Mutations in a nanobody against a DUF4332 domain-containing protein

The target was a DUF4332 domain-containing protein from Cyanobacteriota.

Target sequence: MHYKPTPHRTNQPQRKGSAPARLKSANWLLSQLPGLSEPDQAKLRSLNITTTHQLLKTAWTATAREALATQLNLHLQHVQKWVALADLARVPSVGCQYNGLLLHAGVATVERLAQLQAGQLHRQILKLQVTMMQRPDLCPNAGEIAHWIQQAKLLVVYERQP

Starting nanobody, numbered sequentially rather than by an antibody scheme: QVQLQESGGGLVQAGGSLRLSCAASGTDFSINIVGWYRQAPGKERELVASIFSDGDTVYADSVKGRFTISRDNAKNTVYLQMNSLKPEDTAVYYCAVRSYSDSDYLDSYDYWGQGTQVTVSS

Every structure and binding outcome here was predicted by computation, and none was measured.

The first nanobody mutant was Asp54Gln + Ser99Lys. Asp54, in CDR2, had formed a salt bridge with target Lys153, while Ser99, in CDR3, had no lasting contact. Predicted affinity increased, and the mutant became the running best. Gln54 lay against target Gln115 and hydrogen-bonded to its backbone and to target Gln117. These bonds may have offset the lost salt bridge, but either mutation could have produced the gain.

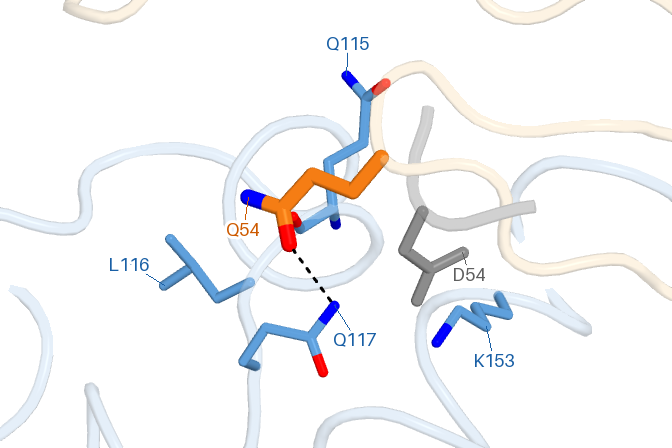
Asp54Gln near target Gln115, Gln117 and Lys153, with the old side chain gray, the new one orange and target residues blue. Throughout, dashed lines are the polar contacts of just the one model drawn; the text goes by what most predictions agree on, which may be fewer bonds.

Val58Phe + Leu106Met altered a CDR2 valine that touched target Lys153 and Val157 and a CDR3 leucine that rested on target Trp60. The mutant ranked far worse, and no reliable binding geometry emerged. Both new residues were hydrophobic, so shape may have mattered more than nonpolar character.

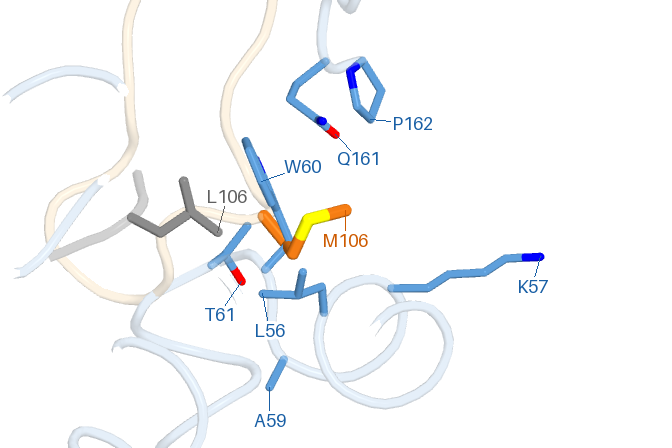
Leu106Met, overlaid on the earlier pose, near target Trp60 and Thr61.

Next came Ile33Val + Tyr105Arg. Ile33 of CDR1 had sat against target Gln115 and Val156, while Tyr105 of CDR3 only grazed target Arg65 and Thr109. Predicted affinity decreased sharply, and the complex could not be modelled with confidence. Shortened packing at 33 or loss of the tyrosine at 105 could have been responsible.

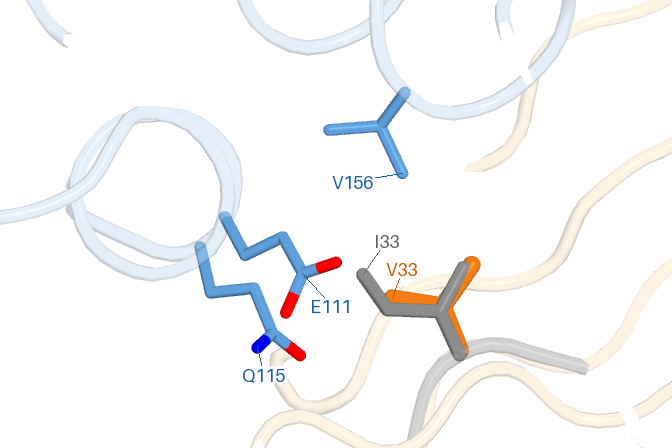
Ile33Val, overlaid on the earlier pose, near target Gln115 and Val156.

Phe52Ile + Leu106Phe removed a CDR2 ring nestled among target Ala114, Lys153, Val156 and Val157, and enlarged the leucine on target Trp60. It ranked far worse, with its placement uncertain. Isoleucine may have covered that largely nonpolar patch less well than a flat ring.

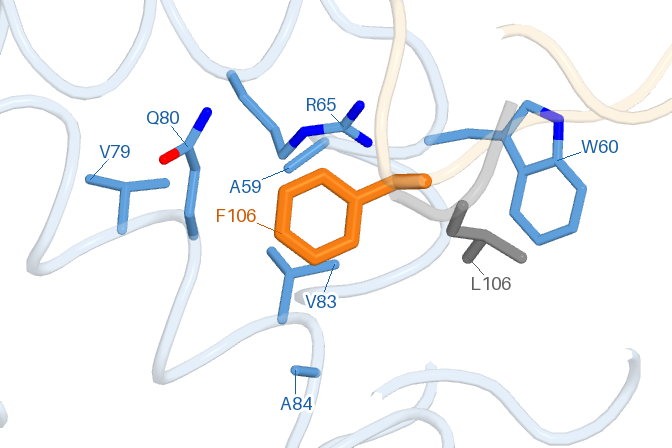
Leu106Phe, overlaid on the earlier pose, near target Trp60, Arg65 and Val83.

In Phe52Met + Tyr105Lys, flexible chains replaced the same ring and the tyrosine beside target Arg65. A large decrease in predicted affinity followed, without a dependable pose. Rigid aromatic shape may have been needed at either site.

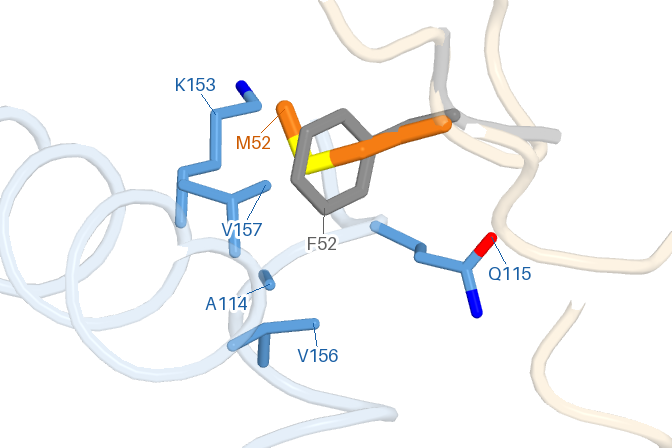
Phe52Met, overlaid on the earlier pose, near target Lys153, Val156 and Val157.

Ser103Gly + Tyr105Phe changed a CDR3 serine with no persistent contact and took the hydroxyl from the tyrosine near target Arg65 and Thr109. This mutant ranked far worse and could not be placed reliably. The sparse original contacts did not explain this, although glycine may have loosened the loop.

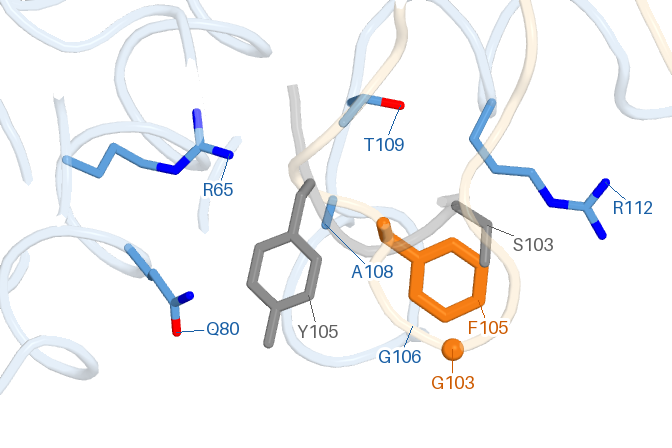
Ser103Gly + Tyr105Phe near target Arg65, Ala108 and Thr109.

Phe52Glu + Ser103Thr put a carboxylate where the ring met target Val156 and Val157, and added a methyl group at the noncontacting position 103. Predicted affinity decreased greatly, leaving no trustworthy pose. The cost of burying a charge against valines may have outweighed any attraction to target Lys153.

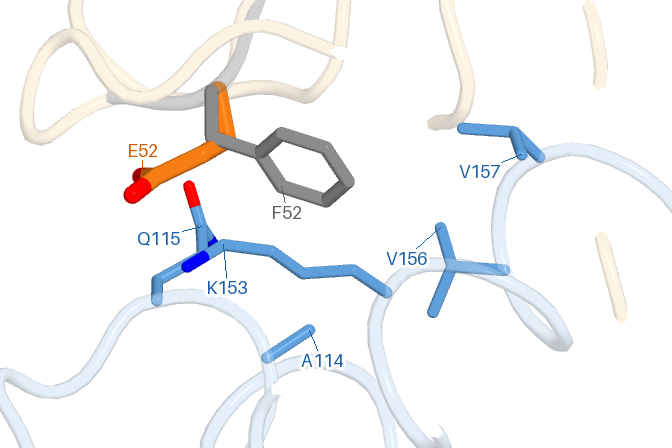
Phe52Glu, overlaid on the earlier pose, near target Lys153, Val156 and Val157.

Gln54Asp + Tyr100Arg reverted the glutamine bonded to target Gln115 and Gln117, and replaced a CDR3 tyrosine that brushed target Glu111, Arg112 and Gln115. The mutant ranked far better and became the running best, retaining Lys99. Asp54 regained its salt bridge with target Lys153, and nanobody framework residue Tyr37 recovered a hydrogen bond to target Arg160. Nanobody Phe52 lost contact with target Ala114 and Val156, and nanobody Arg98 lost its salt bridge with target Glu111. Arg100 made only glancing contact with target Glu111 and Arg112. Attraction to that glutamate was possible, but the contacts did not clearly explain so large a gain.

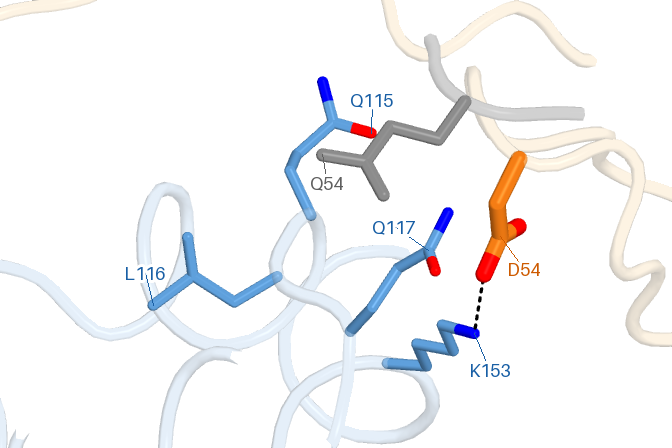
Gln54Asp near target Gln115, Gln117 and Lys153.

Ser53Tyr + Tyr109Arg followed. Ser53 of CDR2 had hydrogen-bonded to target Gln115 through both backbone and side chain, whereas Tyr109 of CDR3 had no stable partner on the target. Predicted affinity decreased steeply. Tyr53 leaned on the glutamine without those bonds, and nanobody Ile33 lost touch with it, suggesting that the bulky ring disturbed a close polar fit.

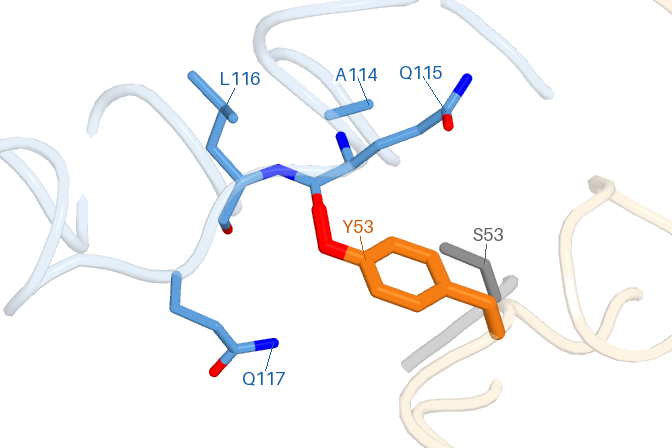
Ser53Tyr near target Ala114, Gln115 and Gln117.

Asn32Thr + Ser108Pro changed a CDR1 residue at the edge of target Gln115 and a CDR3 serine hydrogen-bonded to target Glu111. The pair ranked far worse. Thr32 stayed peripheral, while Pro108 lay against target Trp60. Proline cannot donate a hydrogen bond, so losing the link to the glutamate was a plausible cause.

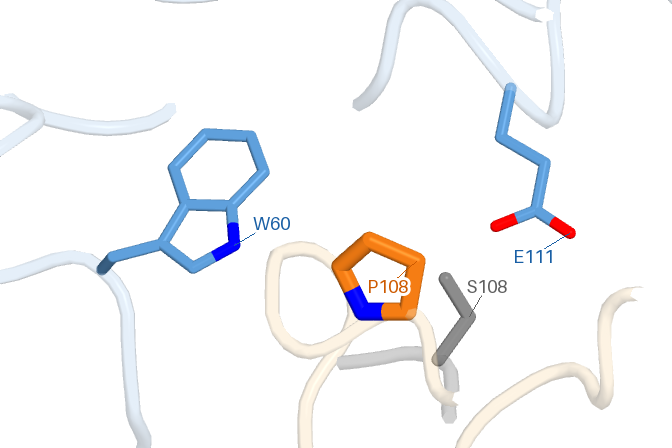
Ser108Pro near target Trp60 and Glu111.

Asn32Asp + Asp56Gly altered the same peripheral asparagine and removed a CDR2 side chain that lay along target Lys153 in a salt bridge. Predicted affinity decreased. Asp32 still only skimmed target Gln115, and Gly56 scarcely reached the lysine. Nanobody Phe52 regained target Ala114 and Val156, but this apparently did not make up for the missing ion pair.

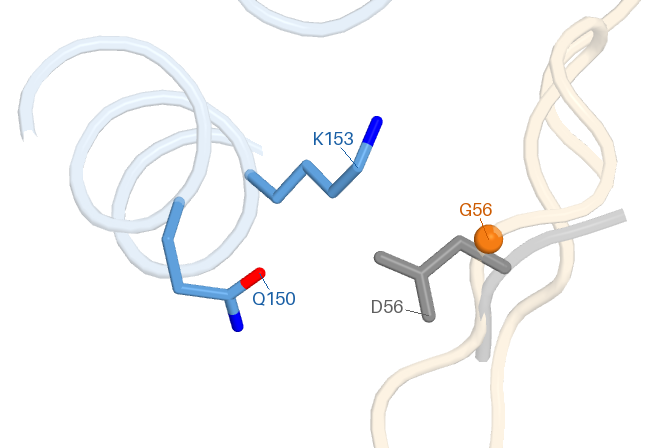
Asp56Gly near target Gln150 and Lys153.

Ala96Tyr + Tyr105Asn lay within CDR3, where Ala96 had lightly touched target Arg160 and Tyr105 now rested on target Ala108. It ranked far worse than the running best. Tyr96 just reached target Val157, and Asn105 made only faint contacts around target Ala62 and Arg65. Nanobody Ile33 and Ser50 lost their packing against target Val156 and Val157, respectively, perhaps because added bulk at 96 shifted the interface.

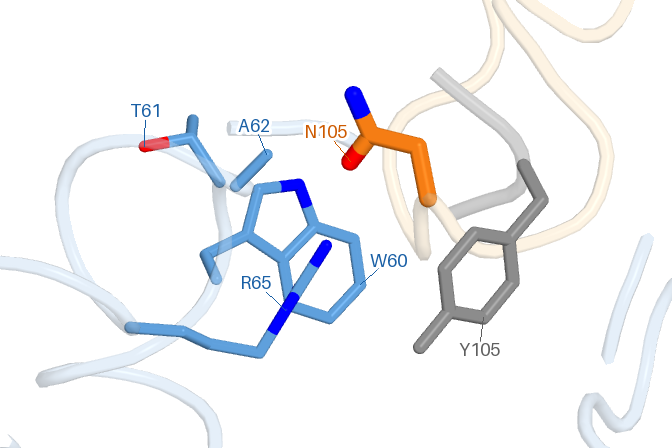
Tyr105Asn, with the old binder overlaid on the new pose, near target Thr61, Ala62 and Arg65.

Phe52His + Leu106Ile changed the ring on target Lys153 and Val157 and the leucine now lodged among target Arg65, Gln80, Ala84 and Ala108. Predicted affinity decreased sharply, and the binding mode was unresolved. A more polar ring or a differently branched chain may have spoiled the fit.

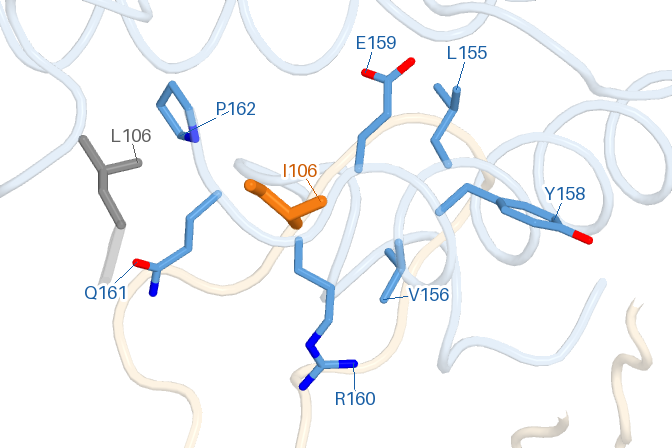
Leu106Ile, overlaid on the earlier pose, near target Tyr158, Glu159 and Arg160.

Ser53Asp + Asp110Leu replaced the serine bonded to target Gln115 and a CDR3 aspartate salt-bridged to target Arg160. This mutant ranked worse. Asp53 still hydrogen-bonded to the glutamine, though no longer through its backbone. Leu110 merely lay against the arginine, which also lost its hydrogen bond with nanobody Tyr37. Packing seemed a poor substitute for these polar interactions.

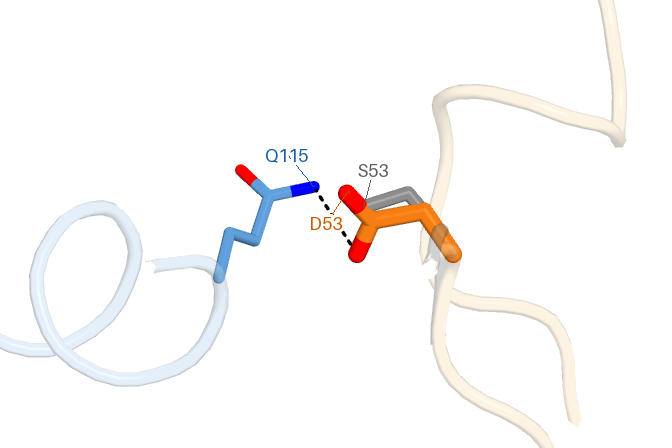
Ser53Asp beside target Gln115.

Arg98Ser + Asp107Glu involved two CDR3 residues. Arg98 had lain against target Glu111, Val156 and the like-charged Arg160, hydrogen-bonding to the valine's backbone. Asp107 had bonded to the backbone of target Ala62 and paired with target Arg65. The decrease in predicted affinity was large, and no convincing pose was found. Serine probably lacked arginine's reach, and the longer glutamate may have misplaced its carboxylate.

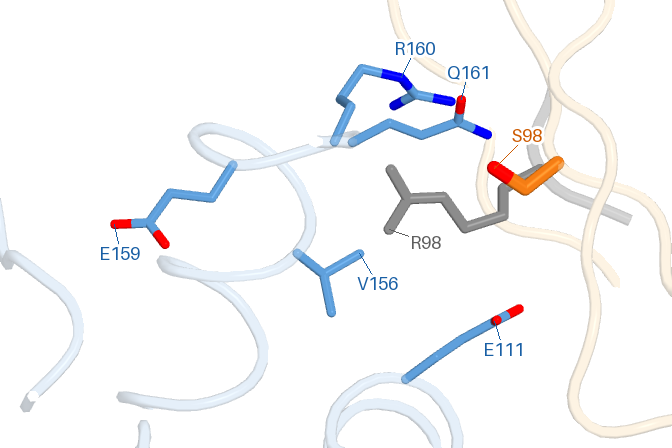
Arg98Ser, overlaid on the earlier pose, near target Glu111, Val156 and Arg160.

Phe52Val + Arg98His shrank both the residue covering target Val157 and the one bonded to target Val156. It ranked far worse, with no secure orientation on the target. The shorter side chains may have failed to reach this helical patch.

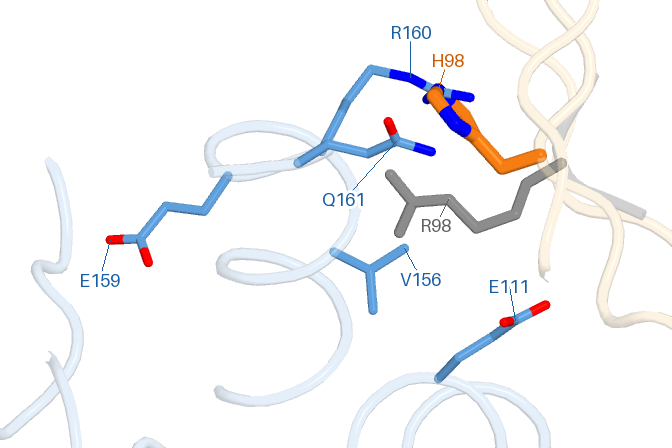
Arg98His, overlaid on the earlier pose, near target Glu111, Val156 and Arg160.

At those same contacts, Phe52Trp + Arg98Leu introduced a larger ring and a nonpolar chain. Predicted affinity again decreased greatly, and the pose was uncertain. Any relief of repulsion from target Arg160 was apparently outweighed by the lost hydrogen-bond donor or the bulkier ring.

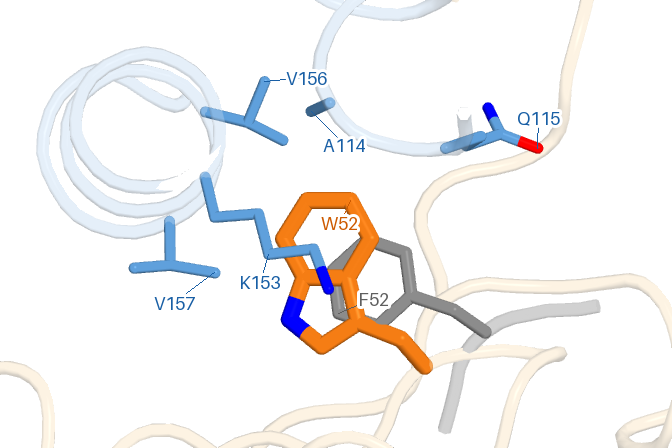
Phe52Trp near target Lys153, Val156 and Val157.

Ile33Val + Ser108Gly trimmed the isoleucine against target Gln115 and Val156 and the serine bonded to target Glu111. The result ranked far worse. Val33 touched only target Val156, Gly108 had no lasting contact, and nanobody Arg98 lost its hydrogen bond to the target backbone. Even small truncations seemed enough to loosen the interface.

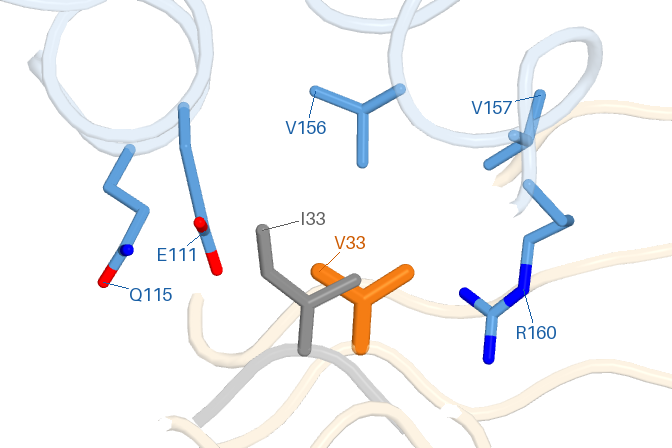
Ile33Val near target Glu111, Gln115 and Val156.

The best design overall came from Gln54Asp + Tyr100Arg. Because position 54 had reverted, it differed from the start only by Ser99Lys + Tyr100Arg. It ranked far better than the start and had a confidently predicted interface. Neither new residue made a firm contact, so their benefit may have come through electrostatics or CDR3 conformation.

Final sequence: QVQLQESGGGLVQAGGSLRLSCAASGTDFSINIVGWYRQAPGKERELVASIFSDGDTVYADSVKGRFTISRDNAKNTVYLQMNSLKPEDTAVYYCAVRKRSDSDYLDSYDYWGQGTQVTVSS

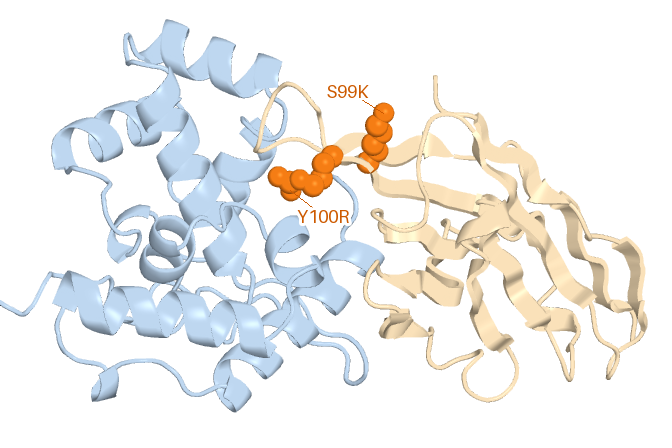
The final complex, with the target pale blue, the nanobody pale orange and the side chains changed by Ser99Lys + Tyr100Arg as orange spheres.

Against this target, the predictions favored nonpolar cover for the helical patch around target Val156 and Val157, supplied by nanobody Ile33, Leu47, Phe52 and Val58, with nanobody Tyr105 and Leu106 packed near target Ala108. They favored aspartates facing the target's basic residues: Asp54 and Asp56 at target Lys153, Asp104 and Asp107 at target Arg65, and Asp110 at target Arg160. The preferred hydrogen bonds ran from small serines at nanobody positions 53 and 108 to target Gln115 and Glu111, and from the longer nanobody Tyr37 and Arg98 to the target backbone. Basic residues at nanobody positions 99 and 100 were favored as a pair.

The predictions disfavored every mutant that replaced nanobody Phe52, Arg98, Tyr105 or Leu106, even conservatively, as well as those that shortened Ile33 or gave up Ser53, Asp56, Ser108 or Asp110. Since mutations always came in pairs, the importance of each single position remained an inference.